Mutating a minibinder against an ArsR family regulator

The starting design was a 75-residue helical minibinder, modelled against a DNA-binding transcriptional regulator of the ArsR family from Nonomuraea.

Target sequence, possibly one domain of the protein: MRVLPHPATEDIQLTEVLRALSDPVRLAIVHKLAEQAEMTCSAAGWDLGVHKSTVSHHYRTLREAGVILSKQDGRKIYLSLRWDDLETRFPGVLGSVLSAARASVPSVSAEAPDPRHHSHPTSRP

Starting binder: GNFSRRQIDEIAEEGYAEYLEAVRNGLADDDLDDEENLEFMLLEFLAVMFGDEYPDLDFEDIEDIARAVIRIARR

Here is the predicted structure of the unmutated complex.
């Protein structure tokens, strides 16, 4: 098993993480990996609407920022979020970014607005 | 692996052409002096580029293709 180079946890910089997340395609990749803990390079890059060379570049950008881990395991290269490492360095940041990205998409079940919907605690990050 | 040396070389020529275009577009690293980094990038690049087209590629095949691409780049 072979892990591709990425920064040590203590070397991960907040500004580099934020820069890596500041792209809609990279956010989509991260969102997929948050939903499926581990995916092959091919699966994570499927249906992103960009050329494969651009997908590969996005993986490298995320990996070098410390957001994802890439490892060879058997026949494939697998991607996963460095969730625990990022939480150690910046508690709550990744979860808040993913929650905010999800909230920017209109809810398919919002049939009527609630005029008093403005004061309840968030139940999940 | 699952591919002959001739097949690996043919795929590597295709991979090198894609790699050059990616470098031209600012999407890939071309530092031949850092072969270990270049090999890692190529493994990821080739898995994305060819994983659907050649579903029988295994890690040995992708490694062989990556090394062939580096040899082609150094010609």
């Amino acid at each position: 098993m072979r892990v591709l180079p990425h920064p040590a946890t203590e070397d991960i910089q907040l500004t580099e993480v934020l820069r890596a997340l500041s792209d809609p395609v990279r956010l989509a990749i991260v969102h997929k990996l948050a939903e499926q803990a581990e995916m092959t390079c091919s699966a994570a890059g499927w249906d992103l609407g960009v050329h494969k060379s651009t997908v590969s570049h996005h993986y490298r950008t995320l990996r070098e920022a410390g957001v994802i881990l890439s490892k060879q395991d058997g026949r494939k290269i697998y991607l996963s979020l460095r969730w625990d490492d990022l939480e150690t360095r910046f508690p709550g940041v990744l979860g808040s970014v993913l929650s905010a990205a999800r909230a920017s998409v209109p809810s398919v079940s919002a049939e009527a607005p609630d005029p008093r919907h403005h004061s309840h605690p968030t139940s999940r990050p | 692996g699952n591919f002959s040396r001739r097949q690996i070389d043919e795929i590597a020529e295709e991979g090198y052409a894609e790699y050059l275009e990616a470098v031209r577009n600012g999407l890939a690293d071309d530092d031949l002096d850092d072969e270990e980094n270049l090999e890692f990038m190529l493994l990821e690049f080739l898995a994305v580029m060819f994983g659907d087209e050649y579903p029988d590629l295994d890690f040995e095949d992708i490694e062989d293709i990556a090394r062939a691409v580096i040899r082609i780049a150094r010609r």

All structures here, and all gains, losses and neutral outcomes, were computed rather than measured.

The binder's second helix made most of the contacts. Its Glu44 lay against target Leu4 and Tyr59, with a salt bridge to target Arg63 and a hydrogen bond to target Ser70. Binder Met41, Phe45, Val48 and Met49 lined the target's helical stretch from Lys52 to Arg60, while Phe40 touched target Arg2 and Pro5. Binder Leu27, in a loop, met target Ser53, Thr54 and His57, and Phe59, in the third helix, rested on target Gln72 and Arg75.

Each mutant was compared with the template, meaning the best design up to that point. Mutations always refer to the binder.

1. F40E, V48Q, D58E and E63D together were predicted to impair binding. The mutant could not be placed reliably on the target. Binder Val48 had sat against target Lys52, Val55 and Tyr59, a partly nonpolar surface that may suit glutamine poorly, but no single mutation could be blamed.

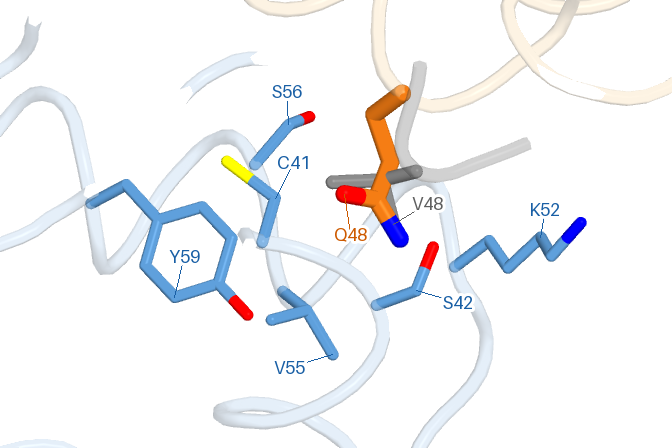
V48Q, with the old side chain in gray, the new one in orange, and target residues including Lys52, Val55 and Tyr59 in blue. Dashes in these pictures mark polar contacts in a single prediction; some don't hold up in repeat predictions, and the text doesn't count them.

2. E44D alone ranked lower, and its binding mode was uncertain. Aspartate keeps the charge but is one methylene shorter, so it probably could not reach target Arg63 and Ser70 as glutamate had.

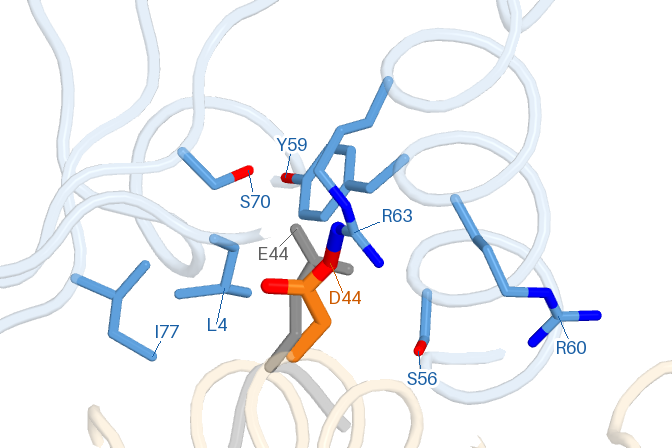
E44D beside target Tyr59, Arg63 and Ser70.

3. The combination of F40D, E44Q, F45W and V48M was predicted to be deleterious. It gave no dependable model of the complex. Removing the charge that paired with target Arg63 while enlarging two neighbouring side chains may have unseated the second helix.

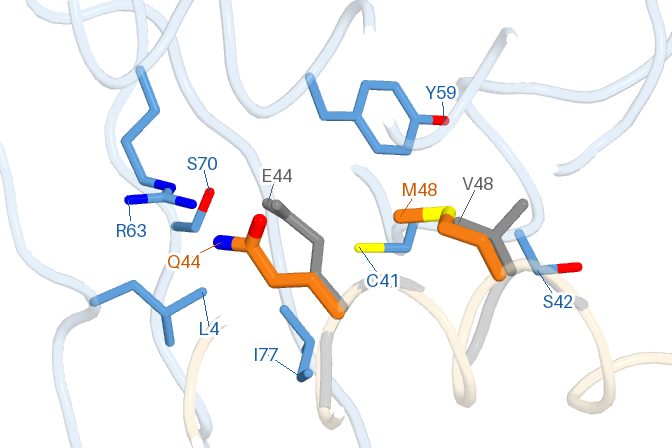
E44Q and V48M superimposed on the template's pose, near target Tyr59 and Arg63.

4. With E39Y, F40K, V48Q and L57Y, the modelled interface deteriorated. No clear docking position emerged. Binder Glu39 and Leu57 had only grazed the target, so likelier causes were a lysine placed near the like charge of target Arg2, or the loss of binder Val48.

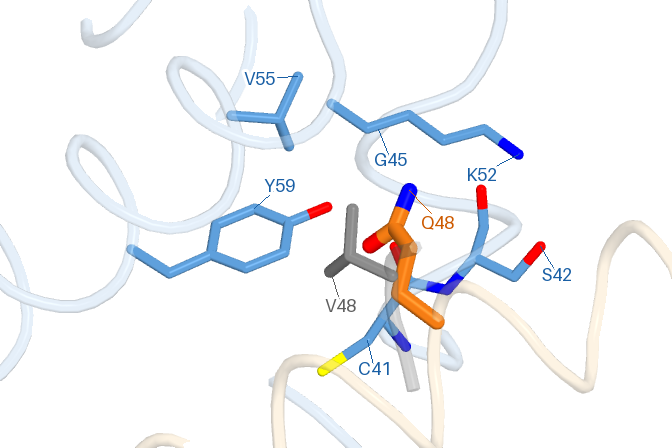
V48Q overlaid on the template's pose, with target Cys41, Val55 and Tyr59.

5. The mutant carrying E44W, F45H, V48E and D52L ranked lower. Its placement was unresolved. It gave up the side chains that had bonded to target Arg63, Ser70 and Ser42, and put a charge where valine had packed, any of which could have contributed.

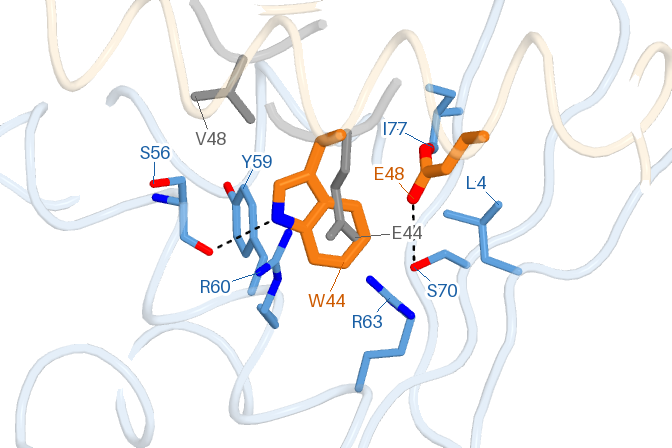
E44W and V48E with target Leu4, Tyr59 and Arg63.

6. L27Y, F40D, M41Q and E44M were together predicted to improve binding, and this mutant became the template. Binder Met44 exchanged glutamate's polar bonds for packing against target Cys41, Ser56, Tyr59 and Ile77, suggesting that this patch suits a flexible nonpolar chain. Binder Asp40 formed a salt bridge with target Arg2, which lost its bridge to binder Glu63. Binder Gln41 added a hydrogen bond to target Arg60. Binder Tyr27 stayed against target Thr54 and His57, though without the Ser53 contact or the backbone hydrogen bond to His57. The four contributions could not be separated here.

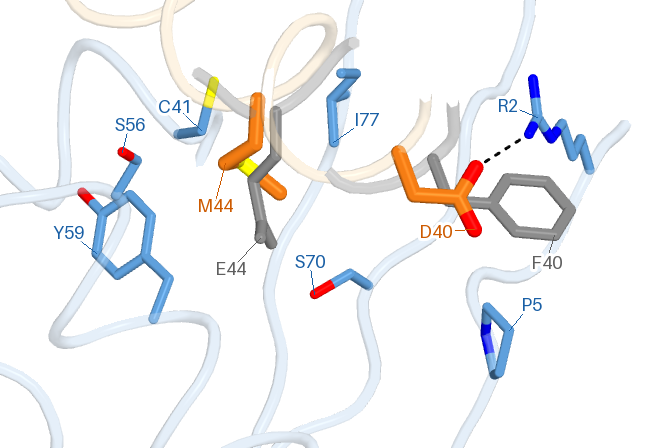
E44M and F40D among target Arg2, Cys41, Tyr59 and Ile77.

7. F59M ranked far higher and was carried forward. In the template, binder Phe59 had touched target Gln72 and Ile77. Methionine kept both, also lay along the intervening Gly74, Arg75 and Lys76, and made a main-chain hydrogen bond with Gly74. The backbones of binder Pro55 and Leu57 gained hydrogen bonds to target Lys76, although binder Phe45 lost touch with target Ser56. The slimmer, more flexible side chain apparently let the binder settle closer to this target loop.

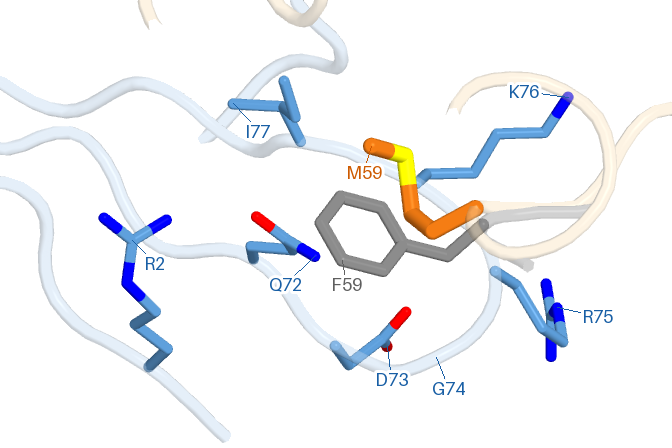
F59M alongside target Gln72 through Ile77.

8. D30E was predicted to be beneficial and joined the template. Neither residue at this loop position made a lasting contact with the target. Elsewhere, binder Asp58 came to rest against target Arg75, but the contacts offered no direct explanation for the gain.

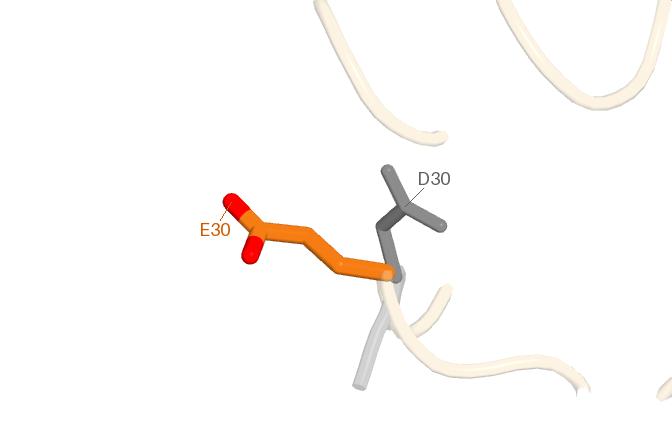
D30E, with no target residue near enough to draw.

9. Combining Y27D, Q41E, D52E and M59F was predicted to impair binding. Binder Glu41 gained salt bridges to target Arg60 and Arg63, but there were losses elsewhere. Binder Asp27 no longer reached target His57, Glu52 traded the salt bridge with target Lys52 for packing on target Ser42 and Trp46, and Phe59 lost target Gly74 and Lys76. The new charge pairs seemingly did not make up for these changes.

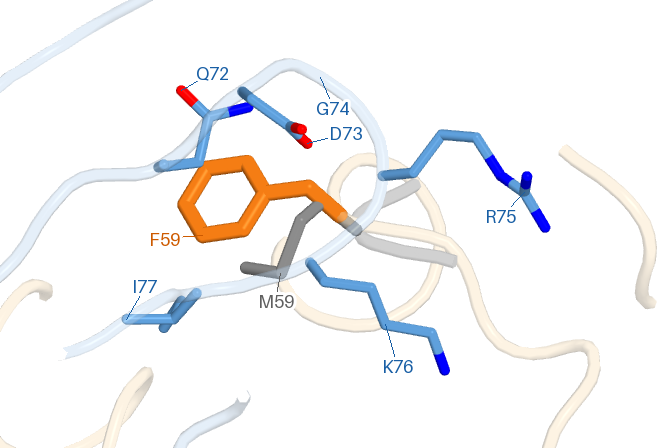
M59F with target Gln72, Gly74, Arg75 and Lys76.

10. The modelled interface deteriorated sharply with A22T, Y27S, M44T and M49Y. No trustworthy arrangement of the two chains was found. Threonine was probably too short and polar to replace binder Met44, while serine removed the ring beside target His57 and tyrosine added bulk near target Lys52 and Ser53.

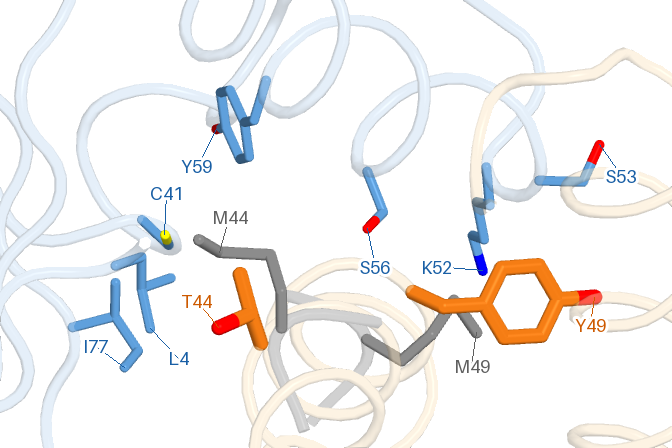
M44T and M49Y near target Lys52, Ser53, Tyr59 and Ile77.

11. A17E was predicted to be neutral and was not kept. This position in the first helix had no persistent contact with the target before or after, which likely explains why it tolerated a charge.

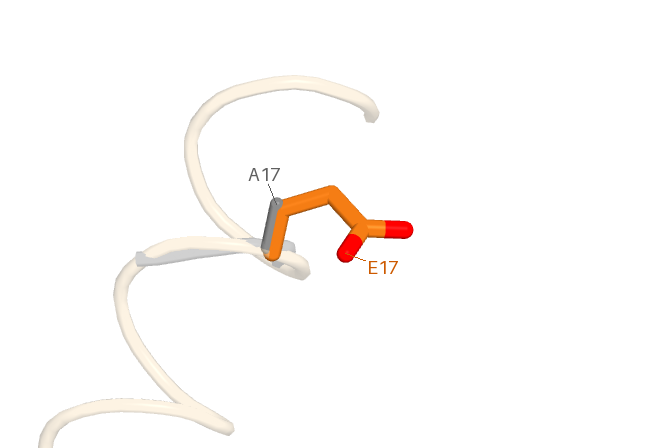
A17E, with no target residue within drawing range.

12. M59F on its own ranked far lower. Phenylalanine kept contact with target Gln72, Arg75 and Ile77, including a main-chain bond to Arg75, but lost the packing on Gly74 and Lys76 and the main-chain bond to Gly74. A hydrogen bond gained between binder Gln41 and target Arg60 did not compensate. This reversal supported the inference that a rigid ring follows the target loop less well than methionine.

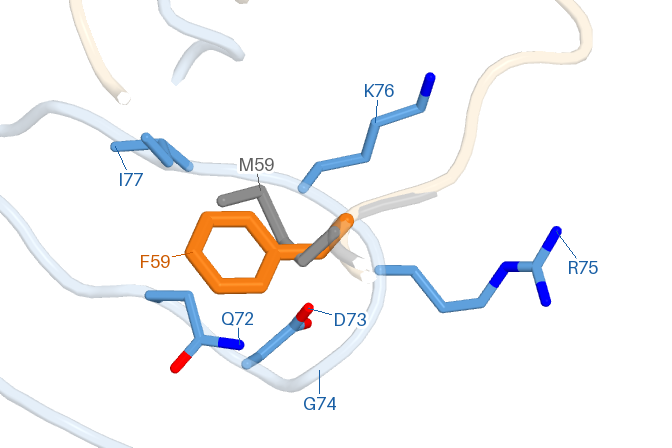
M59F beside the target segment from Gln72 to Ile77.

13. M44E was predicted to impair binding severely. Glutamate recovered its salt bridge to target Arg63 and touched target Leu4 and Ile77, but the packing against target Cys41, Ser56 and Tyr59 disappeared. Binder Asp58 also left target Arg75. This mutant isolated position 44 and suggested that covering the largely nonpolar patch was worth more than the charge pair.

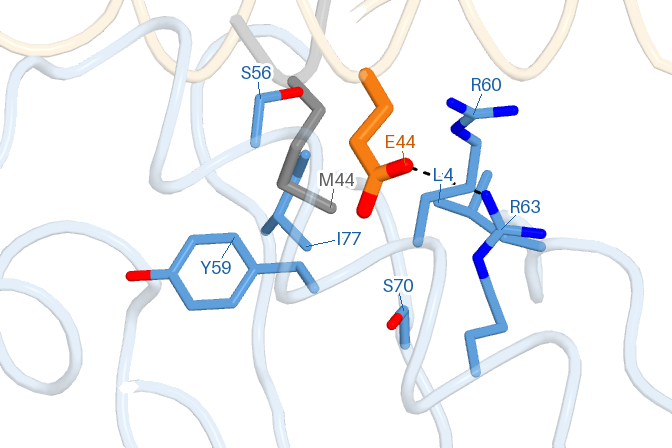
M44E with target Leu4, Tyr59, Arg63 and Ile77.

14. Y27N, D29L, D40I and D52L were predicted to be strongly deleterious as a set. The binder's position could not be established. In the template, Asp29, Asp40 and Asp52 had paired with target Arg60, Arg2 and Lys52, respectively, so replacing them all with hydrophobic residues plausibly spoiled the match to a basic surface.

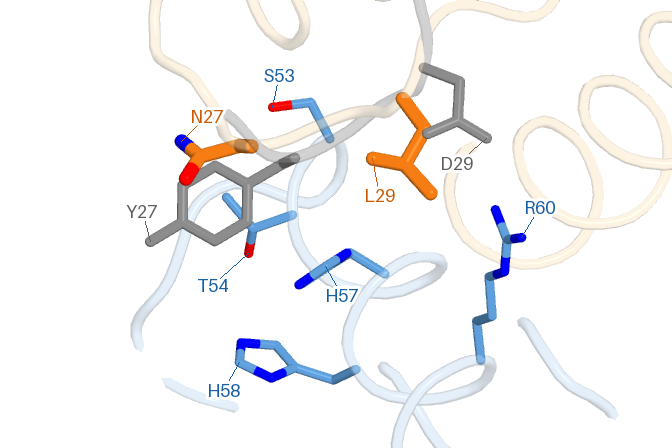
Y27N and D29L placed on the template's pose, near target Thr54, His57 and Arg60.

15. The mutant with A22V, Q41F, M44I and D52E ranked much lower. Binder Val22 packed against target Ser53, and Phe41 added target Ser56. However, binder Ile44 exchanged target Cys41 for Leu4, and binder Glu52 lost the bonds to target Ser42 and Lys52. Binder Val48 also left target Val55, and the backbone bonds from binder Pro55 and Leu57 to target Lys76 vanished. The differently shaped side chains may have shifted the binder, gaining local packing at the expense of more distant contacts.

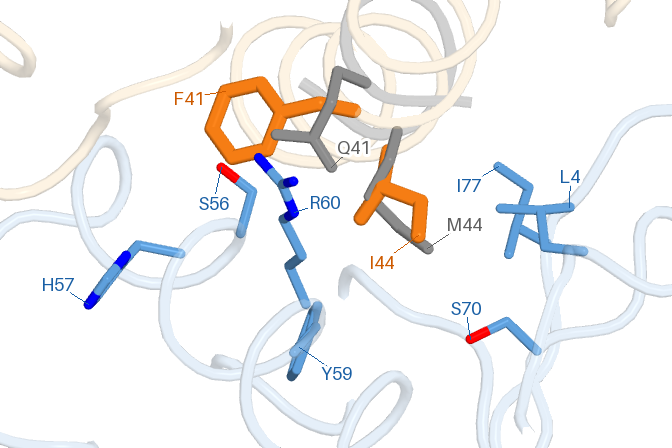
M44I and Q41F among target Ser56, Tyr59, Arg60 and Ile77.

16. With D40I alone, the modelled interface deteriorated. Isoleucine lay against target Leu4 and Pro5 but could not keep the salt bridge to target Arg2, and binder Met59 lost its main-chain bond with target Arg75. In this template, charge pairing at position 40 appeared more useful than extra nonpolar contact.

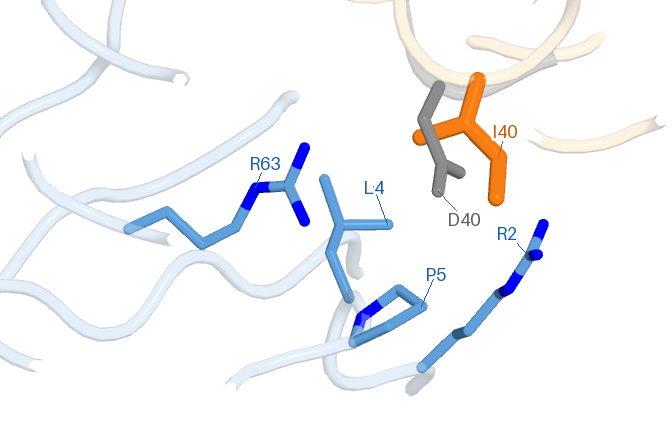
D40I next to target Arg2, Leu4 and Pro5.

17. Y27H, D40I, M44I and L57E together were predicted to impair binding greatly. The model was too uncertain for new contacts to be read. D40I had already ranked lower alone, and replacing binder Met44 with a branched residue may have added to the cost, though that mutation was never tested singly.

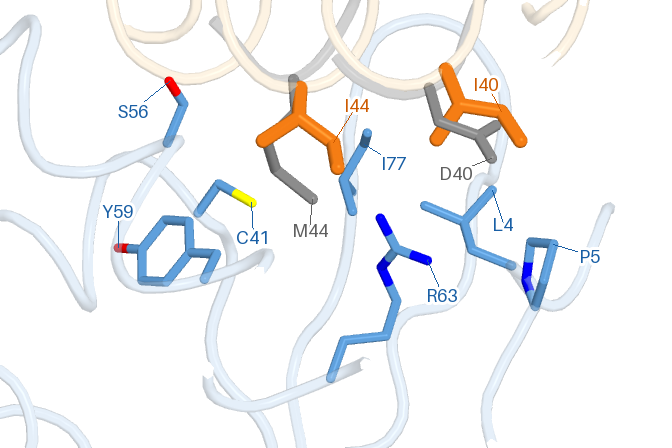
M44I and D40I with target Leu4, Pro5, Tyr59 and Ile77.

The best design overall was mutant 8, which carried L27Y, D30E, F40D, M41Q, E44M and F59M. It ranked far higher than the starting design, and its interface was predicted with confidence.

Final binder: GNFSRRQIDEIAEEGYAEYLEAVRNGYADEDLDDEENLEDQLLMFLAVMFGDEYPDLDMEDIEDIARAVIRIARR

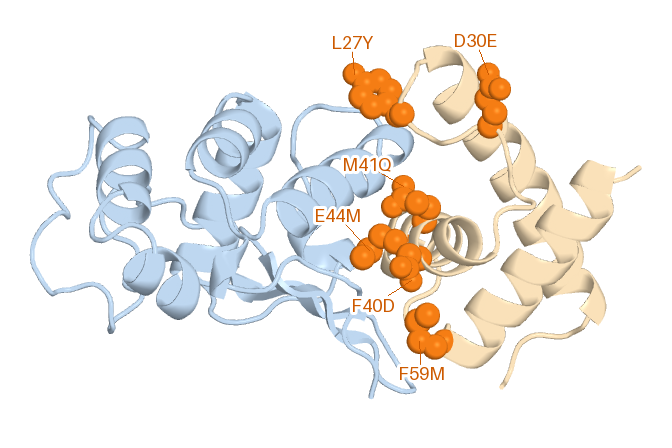
The whole final complex, with the target in pale blue, the binder in pale orange, and side chains that differ from the start as orange spheres.

The predictions favor a binder anchored by two flexible nonpolar side chains: Met44 against target Cys41, Ser56, Tyr59 and Ile77, and Met59 along the target loop between Gln72 and Ile77, where the binder's backbone can also form hydrogen bonds. Single mutations support both choices, as well as Asp40 opposite target Arg2 and, for unclear reasons, Glu30.

Other preferences rest on contacts and combined mutations, so they are less certain. They include binder Asp29 facing target Arg60, Asp52 beside target Ser42 and Lys52, and Tyr27 against target Thr54 and His57, with the binder's nonpolar Phe45, Val48 and Met49 along the target helix. The predictions argue against glutamate at binder position 44, phenylalanine at 59 and isoleucine at 40, and more tentatively against short or branched residues at 44, polar residues at 48 and removal of the acids that face the target's basic side chains.